Designing a Minibinder for a TetR/AcrR Family Regulator

How can a small protein grip a surface where greasy side chains lie among charged ones? This site on a Bacteroidota TetR/AcrR family transcriptional regulator is mostly helical and mixes leucines and a tyrosine with lysines, glutamates and glutamines. A binder must cover nonpolar surface without stranding charges away from water.

Target sequence: MPRNKEFKYEDKLEAARNLFWEKGYQATTMNDLVNTLELNRSSIYDSFGNKHELFIKCLHNYIAEKKKSYKISASKAKSPLLAAIQIIKDIVKTIFSDSKTCLAINSTFELSRIDKEAGKLLKDQALKSIQLFEQLFKEAQEKGELASDKDPNLIAYYVVTSFASLWNADLLFNDKKRLNQLTNFLIDTIKN

Starting binder, 64 residues: SEIDALLTATYIAILFGDEDDPEGSNRETDSLMDQARPLLGDNPRHRRTFRRKERFAEEKRAAQ

All structures and outcomes here are computer predictions of binding, with nothing measured. Edits are always to the binder, and each variant is compared with the baseline, the best design so far.

What happens with Y11E and E28Q together? In the binder's first helix, Tyr11 rests on target Leu132 and Gln135; in its second, Glu28 forms salt bridges with target Lys67 and Lys71.

Result: The variant is predicted to bind much worse. Glu11 hydrogen-bonds to target Gln135 but leaves Leu132 and sits near the like-charged Glu139, while Gln28 only grazes Lys71. Lost packing, repulsion and lost salt bridges could all contribute.

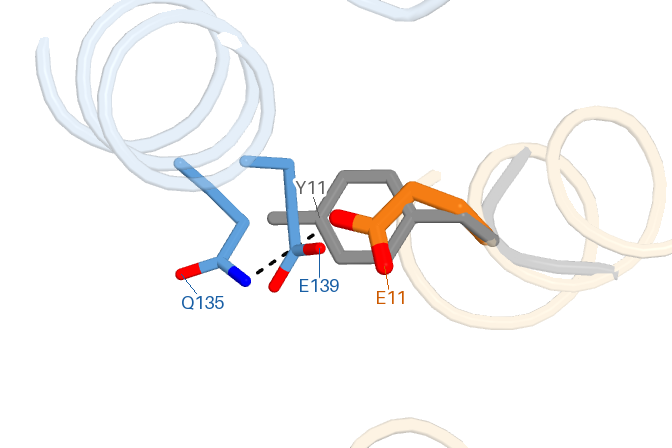
Y11E near target Gln135 and Glu139, old binder overlaid on the new pose, with the old side chain gray, the new one orange and target residues blue. The close-ups each come from a single predicted structure, whose polar contacts are dashed; the text counts only contacts that most of the models share.

How do Y11W and R52H fare? Binder Tyr11 lies against target Leu132 and Gln135, and Arg52, in the binder's third helix, pairs with target Glu142.

Result: Predicted binding is about the same. Trp11 keeps the tyrosine's partners and hydrogen-bonds to the backbone of target Gln131, while His52 settles against Gln135. Binder Arg48 now pairs with target Glu142, perhaps compensating for Arg52.

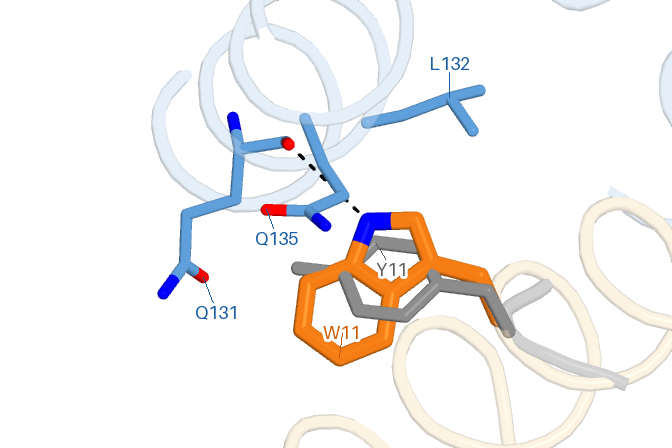
Y11W with target Gln131, Leu132 and Gln135.

What about Y11F with G17A? Binder Tyr11 covers target Leu132 and Gln135, while Gly17, in a loop, just brushes target Lys67.

Result: The pair is predicted to bind about as well as the baseline. The binder shifts, placing Phe11 on target Gln135, Leu136 and Glu139, and the Ala17 backbone hydrogen-bonds to Lys67. Gains and losses seem to cancel.

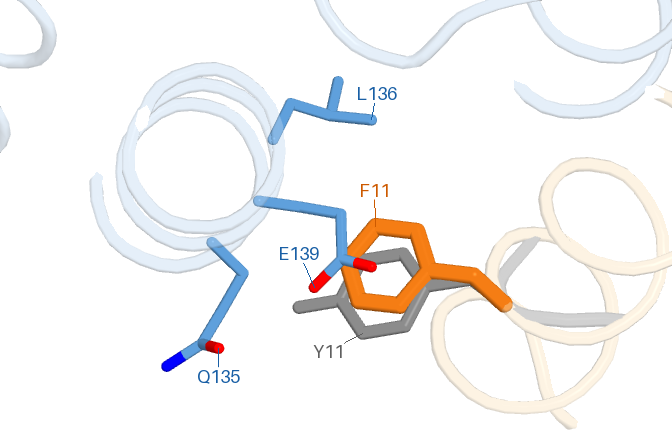
Y11F with target Gln135, Leu136 and Glu139, old binder overlaid on the new pose.

What if Y11F is combined with T49I? Binder Tyr11 contacts target Leu132 and Gln135, and Thr49, in the third helix, hardly reaches target Glu139 and Glu142.

Result: This variant is predicted to bind better and becomes the baseline. Phe11 lies on target Gln131, Leu132 and Gln135, and Ile49 on Glu139. Elsewhere, binder Glu19 pairs with target Lys128 and binder Phe56 meets target Gln135. Isoleucine may help by covering the glutamate's carbon stem, but neither edit is tested alone.

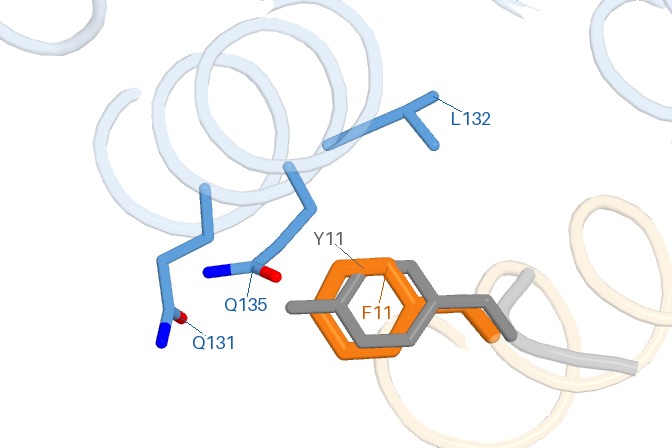
Y11F with target Gln131, Leu132 and Gln135.

What does T8W do? Binder Thr8, in the first helix, sits against target Ala74 and Leu136.

Result: The prediction is for much worse binding. Trp8 lies instead along target Ala77 through Pro80 and on Ala83. The binder shifts, losing the backbone hydrogen bond from its Ser1 to target Lys78 and the salt bridge from its Asp4 to target Lys143. The ring is probably too large for the threonine's space.

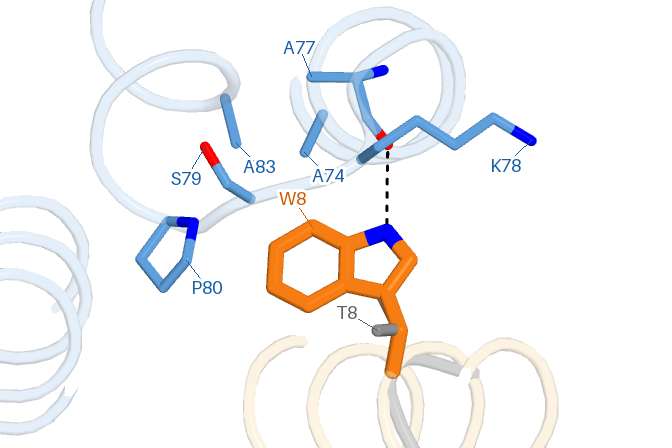
T8W with target Ala74, Ala77, Lys78, Ser79, Pro80 and Ala83, old binder overlaid on the new pose.

How does the binder respond to L15E and R45D? Its Leu15, in the first helix, contacts target Gln131 and Leu132, with a backbone hydrogen bond to Lys128. Its Arg45, in the third, lies against target Glu142 and the like-charged Lys143.

Result: Together they are predicted to bind much worse. The binder moves, Glu15 rests on target Gln135, and Asp45 finds no lasting partner. Charge may suit the leucine's nonpolar spot poorly, though either edit could be responsible.

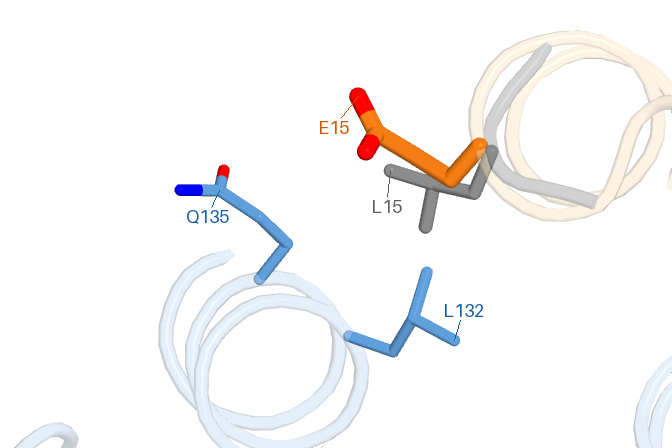
L15E with target Leu132 and Gln135, old binder overlaid on the new pose.

What follows from I12E? Binder Ile12, in the first helix, nestles among target Tyr70, Lys71 and Leu132.

Result: The variant is predicted to bind much worse, and no reliable bound arrangement emerges. Burying a carboxylate against tyrosine and leucine is probably too costly, even beside a lysine.

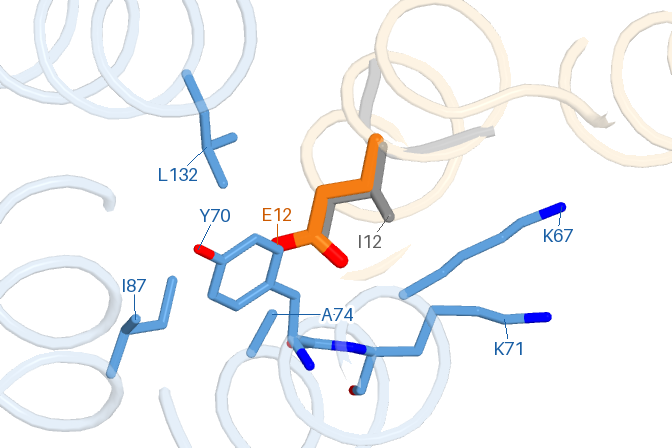
I12E near target Tyr70, Lys71 and Leu132, with the variant overlaid on the baseline's pose.

What is the effect of R45F? Binder Arg45 leans on target Glu142 and Lys143, bringing its positive charge close to the lysine's.

Result: Better binding is predicted, and this becomes the baseline. Phe45 keeps both neighbors and also reaches target Pro80 and Glu139. The ring likely helps by removing repulsion and covering the proline and the carbon stems of the charged residues.

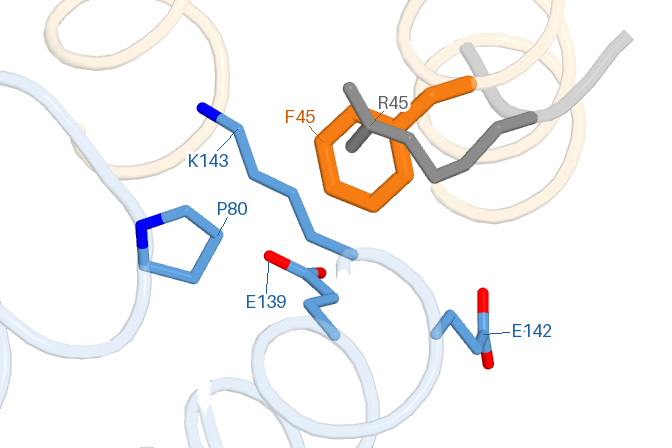
R45F with target Pro80, Glu139, Glu142 and Lys143.

How do F16W and I49T compare with the baseline? Binder Phe16, in the first helix, touches target Lys67, Tyr70 and Lys128, and binder Ile49 touches target Glu139.

Result: The pair is predicted to bind worse. Trp16 reaches target Ile87, Ser129 and Leu132, and Thr49 still meets Glu139, but binder Ser1 and Asp4 lose their hold on target Lys78. The larger ring may unsettle the helix, or the isoleucine may be missed.

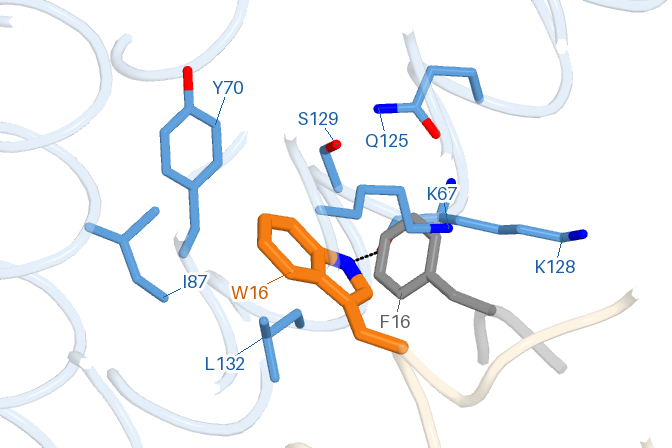
F16W with target Lys67, Tyr70, Ile87, Lys128, Ser129 and Leu132.

What comes of F11I with E28R? Binder Phe11 rests on target Leu132 and Gln135, and binder Glu28 pairs with target Lys67 and Lys71.

Result: This combination is predicted to bind much worse, with no dependable placement on the target. Arginine would face like charges, and isoleucine, branched near the backbone, may fit poorly. Their effects cannot be separated.

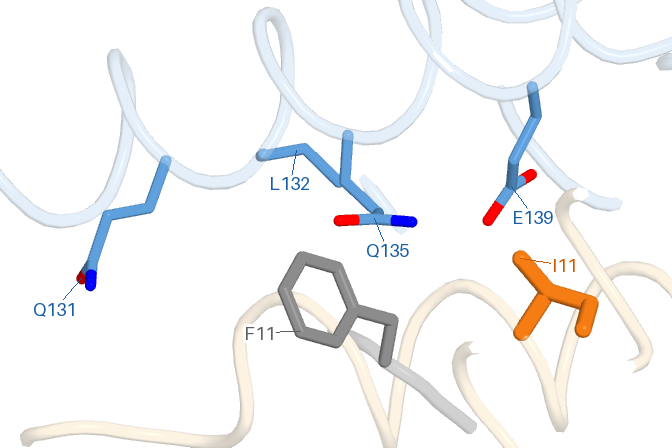
F11I near target Gln131, Leu132, Gln135 and Glu139, with the variant overlaid on the baseline's pose.

How does K53S fare? Binder Lys53, in the third helix, forms a salt bridge with target Glu139.

Result: The variant is predicted to bind worse. Short, neutral Ser53 makes no persistent contact with the target, so the lost salt bridge is the likely cause.

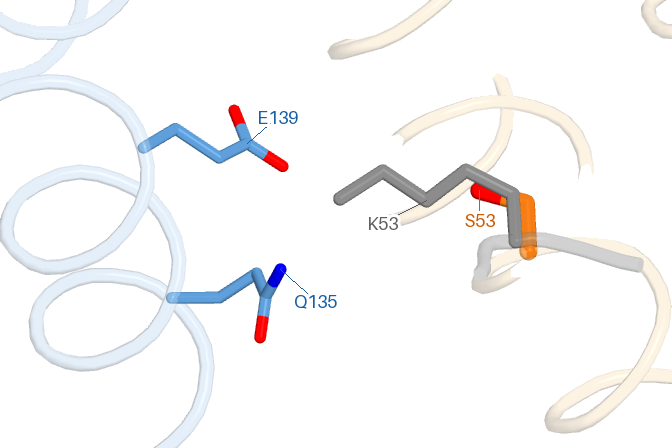
K53S with target Gln135 and Glu139.

What happens with S1K and I12R? Binder Ser1, at the chain's tip, shares a backbone hydrogen bond with target Lys78, and binder Ile12 sits among target Tyr70, Lys71 and Leu132.

Result: Predicted binding is much worse, and the binder cannot be placed with confidence. As with I12E, charge in a nonpolar spot is a plausible cause, though Lys1 may contribute.

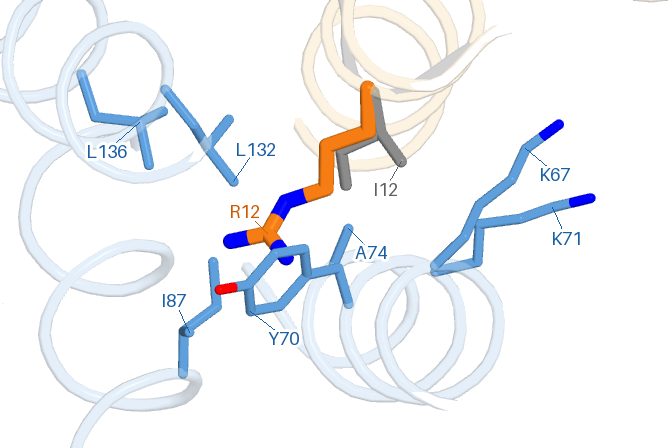
I12R near target Tyr70, Lys71 and Leu132, with the variant overlaid on the baseline's pose.

What about F11M? The ring of binder Phe11 lies across target Leu132 and Gln135.

Result: Little changes in predicted binding, and Phe11 stays. Met11 covers the same residues, suggesting that a flexible nonpolar chain can stand in for a ring here.

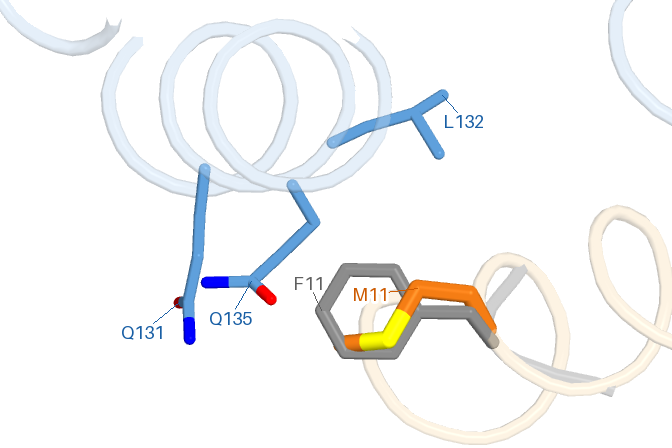
F11M with target Gln131, Leu132 and Gln135.

What does R48K do? Binder Arg48, in the third helix, pairs with target Glu142.

Result: The variant is predicted to bind about equally well, and Arg48 stays. Lys48 keeps the salt bridge, so either long, positive side chain appears to serve.

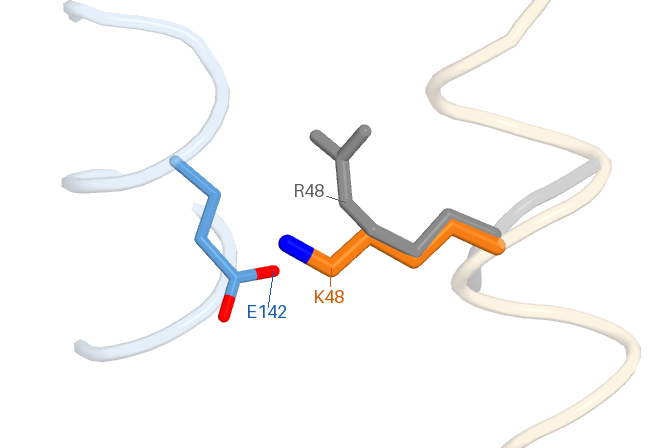
R48K with target Glu142.

What is the effect of L15Y? Binder Leu15 fits against target Gln131 and Leu132.

Result: Much worse binding is predicted. Tyr15 touches Gln131 but loses Leu132, and farther away binder Phe45 lets go of target Pro80 and Glu139. The rigid ring may fit badly enough to disturb the wider interface.

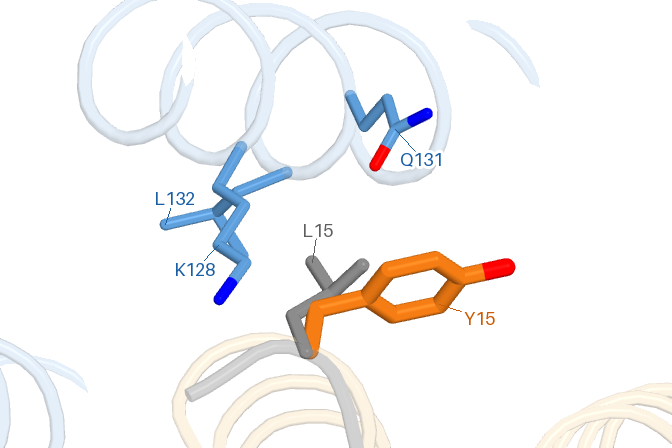
L15Y with target Lys128, Gln131 and Leu132.

How does the binder respond to E19D? Its Glu19, in the loop after the first helix, forms a salt bridge with target Lys128.

Result: It is predicted to bind much worse. Asp19 pairs with target Lys67 instead, and the binder shifts, pulling its Ser1 and Asp4 off target Lys78. The new pairing may favor a poorer placement.

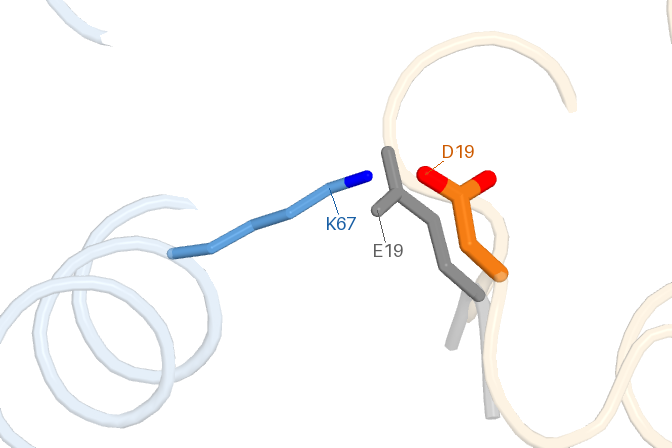
E19D with target Lys67, old binder overlaid on the new pose.

What follows from F16Y with R52H? Binder Phe16 lies among target Lys67, Tyr70 and Lys128, and binder Arg52 pairs with target Glu142.

Result: These edits are predicted to bind worse. Tyr16 keeps the ring's contacts and hydrogen-bonds to target Ser129, while His52 only skims Gln135 and Glu142. Burying the hydroxyl or losing the salt bridge could be costly. R52H was tolerated alongside Y11W, which hints at the tyrosine without isolating it.

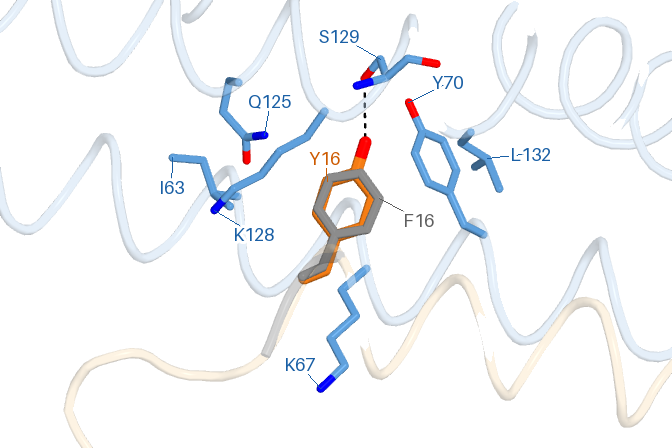
F16Y with target Lys67, Tyr70, Lys128 and Ser129.

What comes of E19K? Binder Glu19 pairs with the oppositely charged target Lys128.

Result: Predicted binding stays about level, and the baseline stands. Lys19 sits near the like-charged Lys128, and binder Asp4 loses its salt bridge to target Lys143. The contacts do not explain this tolerance, but it suggests that losing the Lys128 pairing is not, alone, why E19D fares badly.

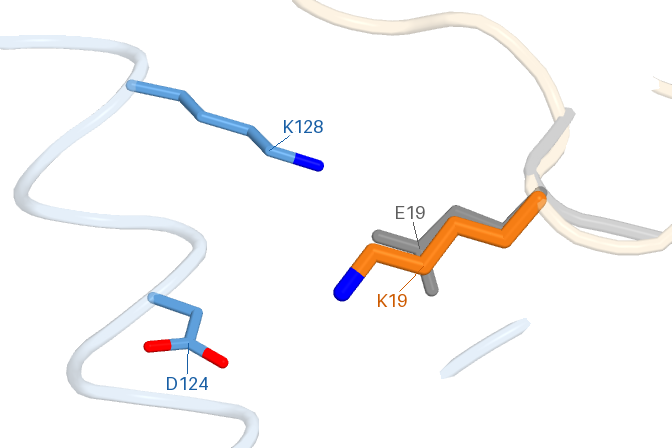
E19K with target Asp124 and Lys128.

The best design carries Y11F, T49I and R45F. It is predicted to bind much better than the starting binder, with a confidently modelled interface.

Final binder: SEIDALLTATFIAILFGDEDDPEGSNRETDSLMDQARPLLGDNPFHRRIFRRKERFAEEKRAAQ

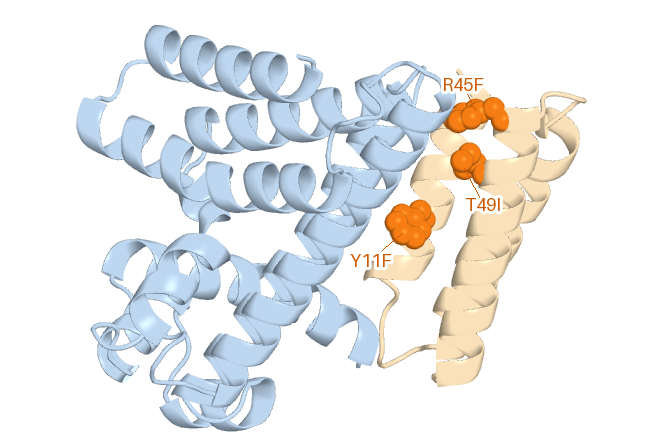
The final complex, with the target pale blue, the binder pale orange and side chains that differ from the start as orange spheres.

What does this target want from a binder? The predictions favor a closely fitted, largely nonpolar first helix around target Tyr70, Leu132 and Leu136. That means a small residue at binder position 8, isoleucine at 12, leucine at 15 and, less certainly, phenylalanine at 16. Position 11 is more forgiving, accepting aromatic rings or methionine.

On the binder's third helix, they favor phenylalanine at 45 against target Pro80 and Lys143, and probably isoleucine at 49 over target Glu139. They also favor lysine at binder position 53 for target Glu139, and either arginine or lysine at 48 for Glu142. Binder Glu28 seems worth keeping opposite target Lys67 and Lys71, although it is never edited alone.

The predictions argue against charge at binder position 12, bulky rings at 8 or 15 and aspartate at 19. Extra hydrogen bonds or contacts are no guarantee of better predicted binding, especially when they come at the expense of the fit elsewhere.